Student: How does a binder grip a surface crowded with carboxylates? The site on this PRC-barrel domain containing protein, from unclassified Halobacteriales, is rich in aspartate and glutamate, which are costly to strip of water. Here are the sequences.

Target: MLEESDEGKTVLRADDEQVGTIDRVEHGTAYIDAEEGLLEGLKSMLGDEGDGTYSLVGTDVEEITDEEVRLRRKE

Starting nanobody, numbered sequentially rather than by an antibody scheme: QVQLQESGGGLVQAGGSLRLSCAASGISISGQRLAWYRQTPGKQRERIAIIWRNGRKFYVDSVKGRFTISRDDAKNTMYLQMNSLIPEDTAVYYCNLRDYEGPYANDFWGRGTQVTVSS

Tutor: Covering such groups generally requires opposite charges or hydrogen bonds in return. The starting nanobody meets the target's Asp23 and Asp33 with Arg33 and Arg98, while its CDR2 loop lies along the stretch from Glu4 to Lys9. All structures and effects here come from computation, not from experiment.

Student: What happens on changing the binder's arginine 33 to serine and arginine 56 to leucine?

Tutor: The variant is expected to be a far weaker binder, and no reliable pose emerges. Arg33 in CDR1 forms salt bridges with the target's Asp23 and Asp33, while Arg56 in CDR2 hydrogen-bonds to the backbone of Ser5, Glu7 and Asp66. Neither new side chain can do that work, though their effects cannot be separated.

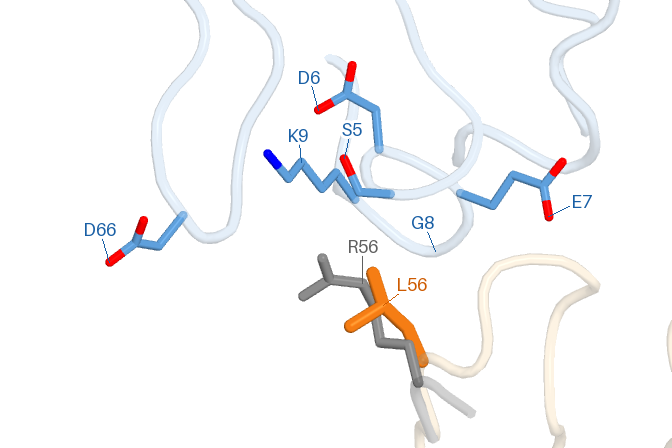
Arginine 56 to leucine, overlaid on the earlier pose near Ser5, Glu7 and Asp66, with the old side chain gray, the new one orange and target residues blue. Dashes in these pictures mark polar contacts in a single prediction; a bond that most other predictions lack is treated as absent in the text.

Student: And arginine 53 to valine with arginine 56 to aspartate?

Tutor: This is computed to be highly unfavorable, again without a dependable pose. Arg53 in CDR2 pairs with the target's Glu4, Glu7 and Glu26. Losing both arginines and adding a carboxylate plausibly turns attraction into repulsion.

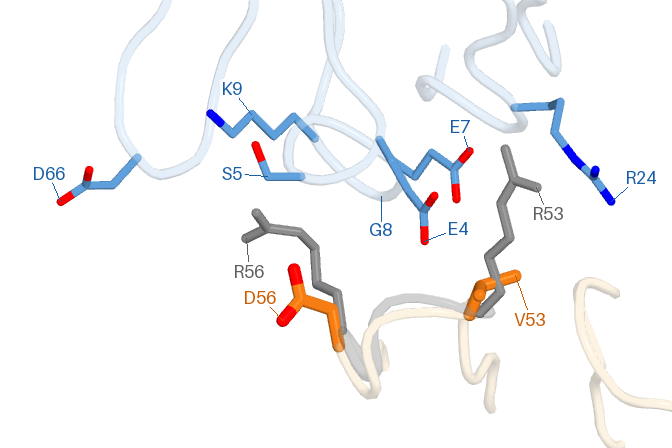
Arginine 53 to valine and arginine 56 to aspartate, overlaid on the earlier pose near Glu4, Glu7, Lys9 and Asp66.

Student: In CDR3, what about tyrosine 100 to leucine and tyrosine 104 to arginine?

Tutor: Affinity is expected to fall sharply, and the binder cannot be placed with confidence. Tyr100 hydrogen-bonds to the target's Asp23 and rests against Asp23 and Arg24, while Tyr104 lies on Asp51. Leucine lacks the ring and hydroxyl, which may matter, but either mutation could be responsible.

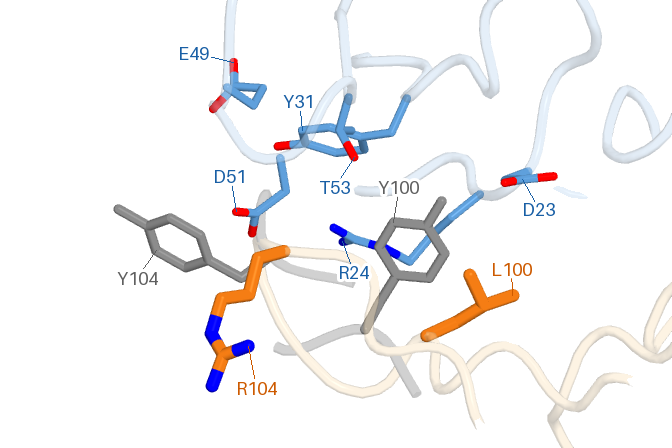
Tyrosine 100 to leucine and tyrosine 104 to arginine, with the target's Asp23, Arg24 and Asp51.

Student: How does alanine 105 to proline fare?

Tutor: It is expected to enhance affinity, and this variant becomes the current lead. The alanine only grazes the target's Asp51 and Thr53, and the proline only grazes Thr53, so contacts do not explain the gain. Proline restricts the backbone and may hold CDR3 in a suitable shape.

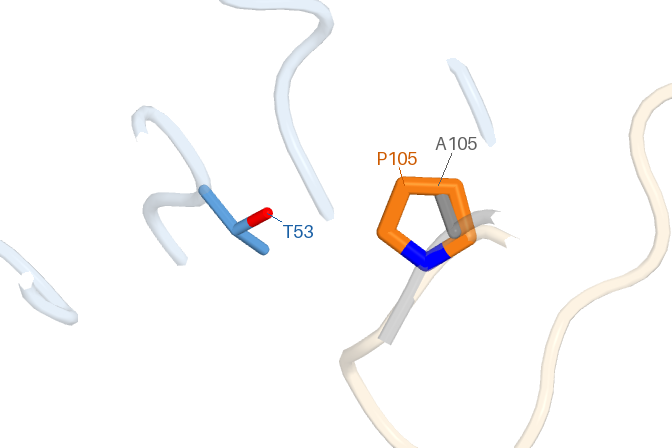
Alanine 105 to proline, beside the target's Thr53.

Student: With Pro105 in place, what does asparagine 54 to arginine do?

Tutor: The variant is inferior by the score. Asn54 in CDR2 hydrogen-bonds to the backbone of the target's Glu4 and Glu7, whereas arginine merely leans on Glu4. The binder's Trp52 gains a bond to the Asp23 backbone, but Pro103 loses contact with Tyr31. A short amide that reaches the backbone seems worth more here than added positive charge.

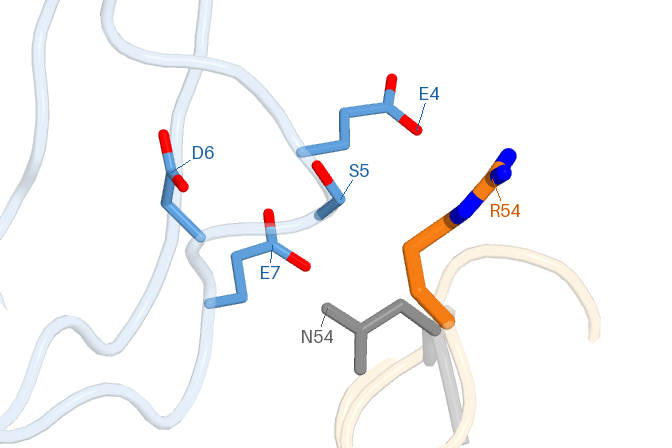
Asparagine 54 to arginine, with the target's Glu4, Ser5, Asp6 and Glu7.

Student: What about arginine 53 to serine?

Tutor: That is expected to reduce affinity greatly. Besides pairing with the target's Glu4, Glu7 and Glu26, Arg53 hydrogen-bonds to the Val25 backbone. Serine offers only a hydrogen bond to Glu7, and the binder's Gly31 loses its backbone bond to Arg24. New bonds from the binder's Gln32, Trp52 and Asn54 apparently cannot replace a long cation among the glutamates.

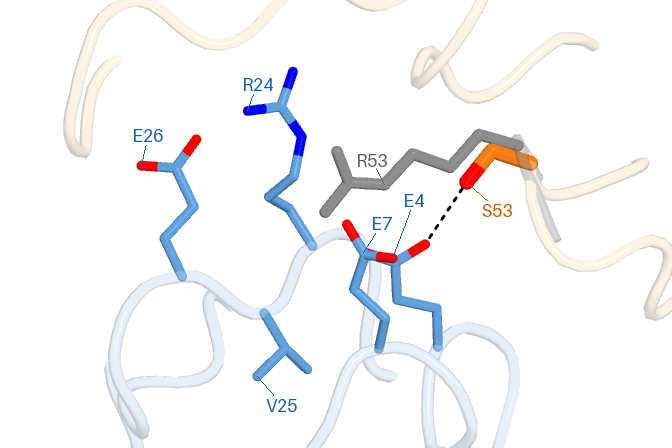
Arginine 53 to serine, with the target's Glu4, Glu7, Val25 and Glu26.

Student: Suppose glycine 31 goes to serine and arginine 56 to leucine?

Tutor: The pair is computed to be strongly unfavorable and yields no trustworthy pose. Gly31 in CDR1 bonds through its backbone to the target's Arg24. In the current lead, Arg56 also forms a salt bridge with Glu67, which leucine cannot make. The glycine mutation's share of the loss is unknown.

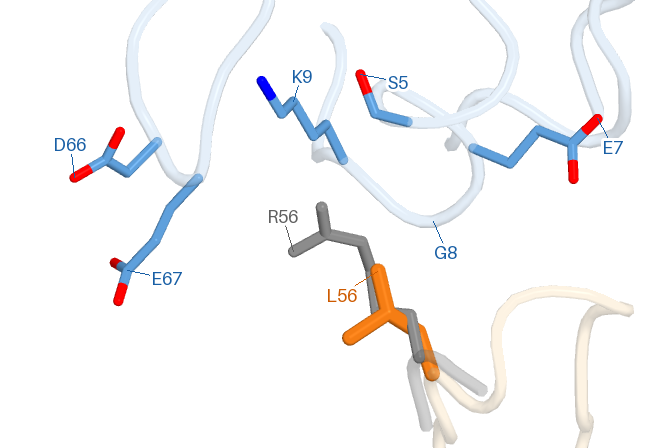
Arginine 56 to leucine, with the target's Ser5, Glu7, Asp66 and Glu67.

Student: And arginine 56 to isoleucine by itself?

Tutor: A much weaker binder is expected, with no settled pose, so changing this position alone is enough. Arg56 lies against the target's Gly8 and Lys9, and isoleucine would remove the like charge near that lysine. But it cannot donate side-chain hydrogen bonds to the backbone or pair with Glu67, which probably matters much more.

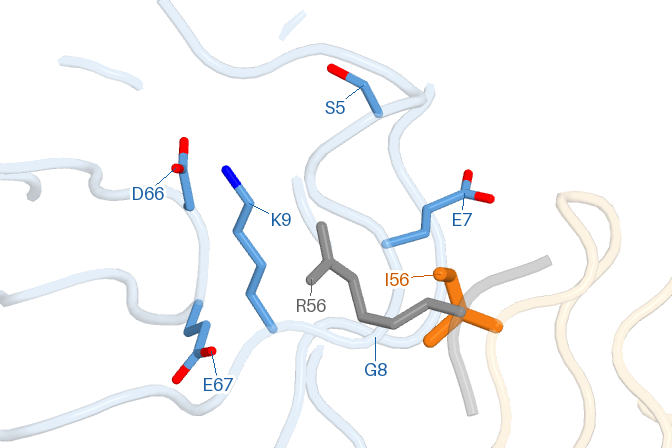
Arginine 56 to isoleucine, with the target's Glu7, Gly8, Lys9 and Glu67.

Student: What about arginine 56 to phenylalanine?

Tutor: It is far inferior by the score, and its placement is also uncertain. The ring is large and flat, like arginine's guanidinium group, but has neither its charge nor its donors. Bulk alone does not seem to satisfy the target's backbone oxygens and Glu67.

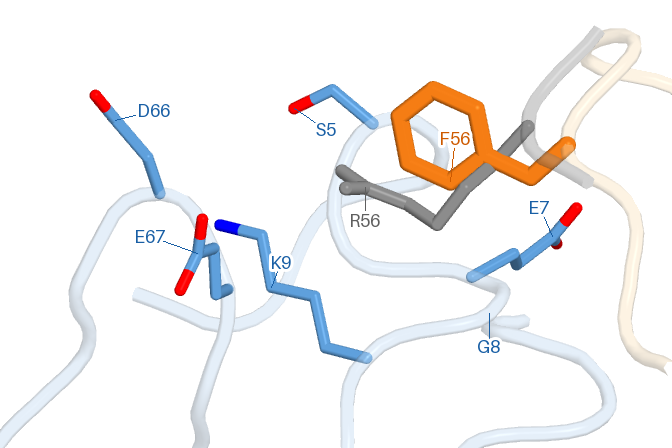
Arginine 56 to phenylalanine, with the target's Ser5, Glu7, Asp66 and Glu67.

Student: How about glutamine 32 to histidine with tyrosine 104 to histidine?

Tutor: Together they are computed to be favorable, and both join Pro105 in the current lead. Position 32 in CDR1 only brushes the target's Arg24, before and after. Tyr104 rests on Asp51, while His104 makes just glancing contact with Glu49 and Asp51. The binder's Trp52 gains a hydrogen bond to the Asp23 backbone. These small shifts do not clearly explain the gain, and neither histidine can be credited alone.

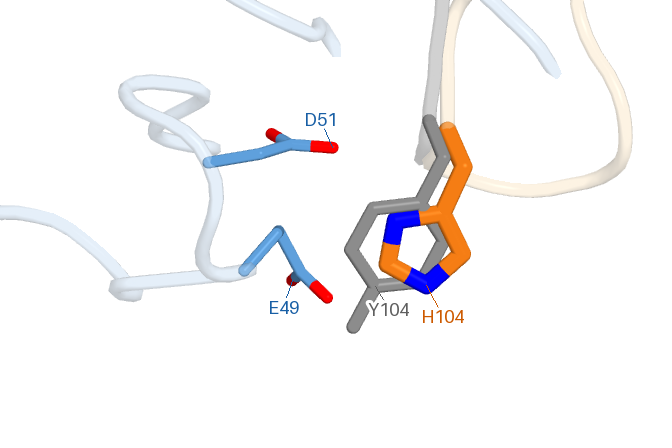
Tyrosine 104 to histidine, with the target's Glu49 and Asp51.

Student: What comes of proline 103 to asparagine with histidine 104 back to tyrosine?

Tutor: This is expected to reduce affinity. Pro103 in CDR3 sits against the target's Tyr31 and Glu49. Asparagine keeps the Tyr31 contact and hydrogen-bonds to Glu49, while the restored tyrosine scarcely reaches Glu49. The new bond may not repay the loss of proline's rigidity, or the histidine may be missed.

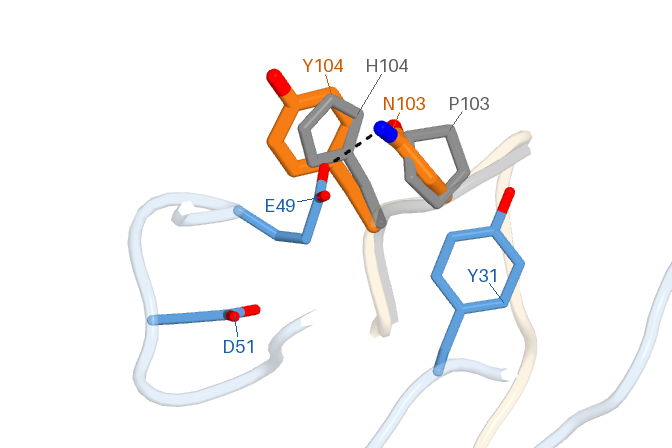
Proline 103 to asparagine and histidine 104 to tyrosine, with the target's Tyr31, Glu49 and Asp51.

Student: And arginine 53 to glutamate?

Tutor: The charge reversal is computed to be very unfavorable. Arginine sits close to the target's Arg24, a like charge, but glutamate forms no salt bridge there. It lies against Glu7 and near Glu4, so repulsion probably replaces the old attraction.

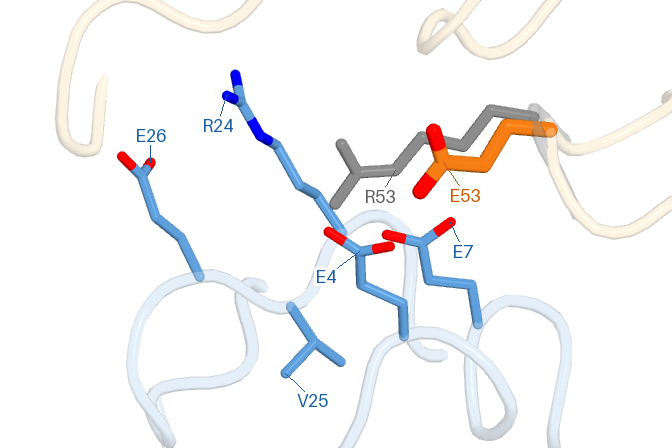
Arginine 53 to glutamate, with the target's Glu4, Glu7, Arg24 and Glu26.

Student: What does arginine 53 to proline do?

Tutor: It is expected to give a far weaker binder. Proline hardly reaches the target's Glu7, the salt bridges and the Val25 bond vanish, and the binder's Gly31 loses its bond to Arg24. Any stiffening of the loop seems a poor exchange for charge and reach.

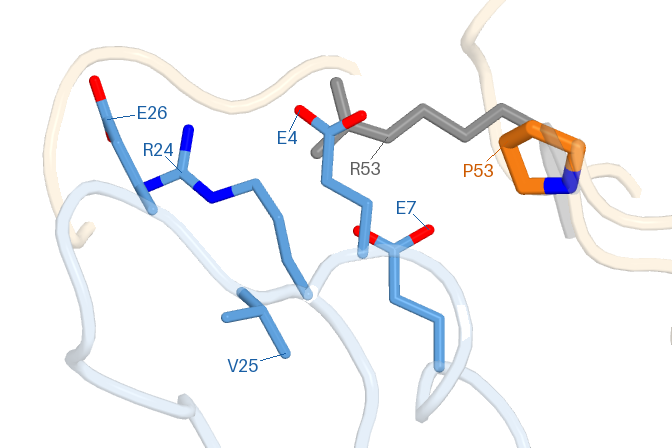
Arginine 53 to proline, with the target's Glu7, Arg24, Val25 and Glu26.

Student: What about arginine 33 to lysine and proline 103 to threonine?

Tutor: The variant is markedly inferior by the score. Lys33 pairs with the target's Asp23 and Asp33, whereas the current lead's Arg33 pairs only with Asp23. Thr103 keeps Tyr31 but loses Glu49. Elsewhere, the binder's Gly31 loses its bond to Arg24, and Trp52 gives up packing and a hydrogen bond at Asp23 while gaining a bond to the Ile22 backbone. That disturbance may outweigh the added salt bridge, though either mutation could cause it.

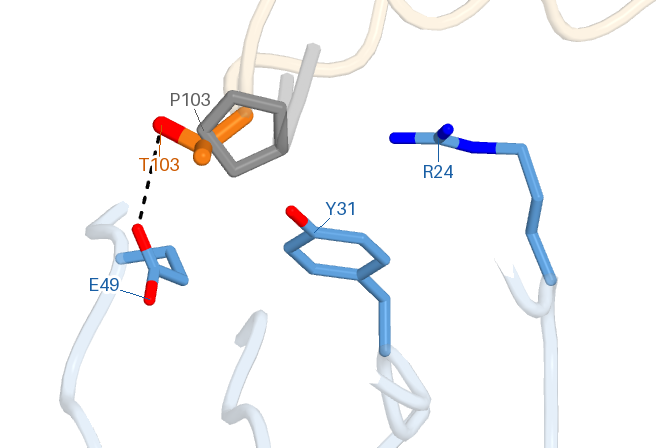
Proline 103 to threonine, with the target's Arg24, Tyr31 and Glu49.

Student: How do arginine 53 to asparagine and proline 103 to lysine fare?

Tutor: A large drop in affinity is expected. Lys103 keeps the packing against the target's Tyr31 and Glu49 and adds a salt bridge to Glu49, but Asn53 only skims Glu7. The binder's Trp52 also shifts, leaving Thr21 and trading the Asp23 backbone for that of Ile22. Given the single mutations at position 53, losing that arginine is the likelier cause.

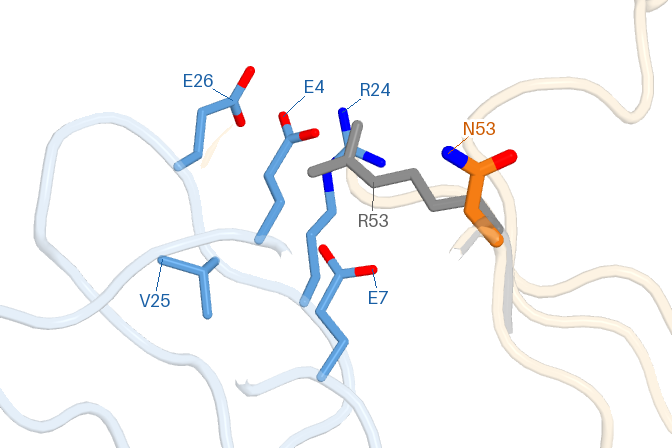
Arginine 53 to asparagine, with the target's Glu4, Glu7 and Glu26.

Student: And arginine 53 to glutamine with asparagine 54 to glutamate?

Tutor: This is computed to be highly unfavorable, with no credible pose. Glutamine cannot form Arg53's salt bridges, and glutamate cannot donate Asn54's hydrogen bonds to the backbone of the target's Glu4 and Glu7. Both plausibly hurt, by making CDR2 less positive opposite an acidic patch.

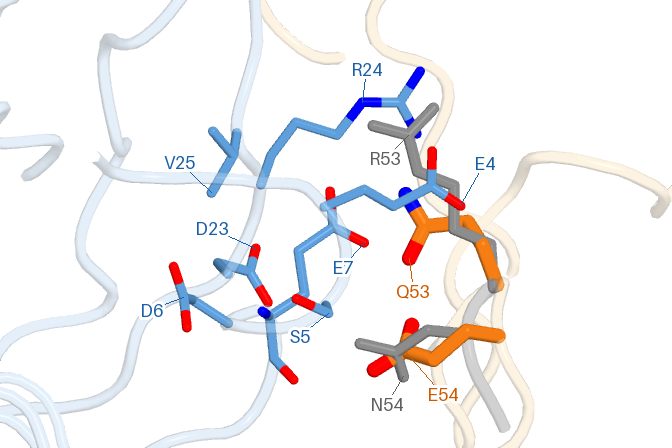
Arginine 53 to glutamine and asparagine 54 to glutamate, overlaid on the earlier pose near Glu4, Glu7 and Val25.

Student: Which design is best overall?

Tutor: The one carrying alanine 105 to proline, glutamine 32 to histidine and tyrosine 104 to histidine. It is expected to be a far stronger binder than the start, and its interface is predicted with confidence.

Final sequence: QVQLQESGGGLVQAGGSLRLSCAASGISISGHRLAWYRQTPGKQRERIAIIWRNGRKFYVDSVKGRFTISRDDAKNTMYLQMNSLIPEDTAVYYCNLRDYEGPHPNDFWGRGTQVTVSS

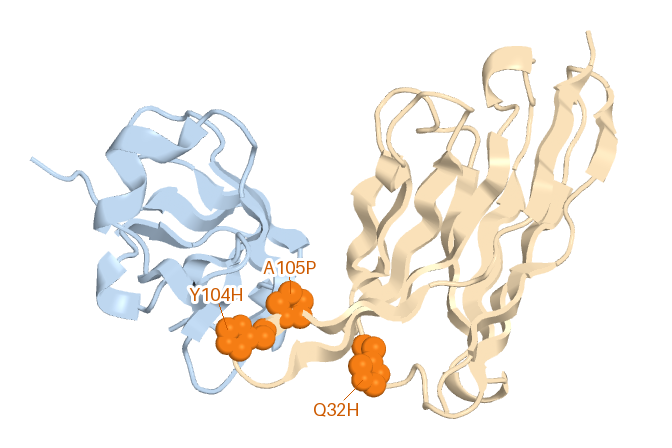
The final complex, with the target pale blue, the binder pale orange and the side chains that differ from the start as orange spheres.

Student: So what does this target want from a binder?

Tutor: The predictions favor long, positive hydrogen-bond donors in CDR2: Arg53 among the target's Glu4, Glu7 and Glu26, and Arg56 against the backbone and Glu67. Between them, they favor the small amide of Asn54 over arginine.

The target's Asp23 is met by the binder's Arg33, Arg98, Trp52 and Tyr100, which supply charge and aromatic donors. Framework Arg47 pairs with Asp33, the Gly31 backbone holds Arg24, and Pro103 covers Tyr31 and Glu49. None of these is tested alone, so their individual weight is less certain.

The computed gains come at the edges, from Pro105 and the histidine pair at 32 and 104. The predictions argue against short, hydrophobic or acidic replacements for the CDR2 arginines, and against assuming that an extra charge or salt bridge helps simply because the target is acidic.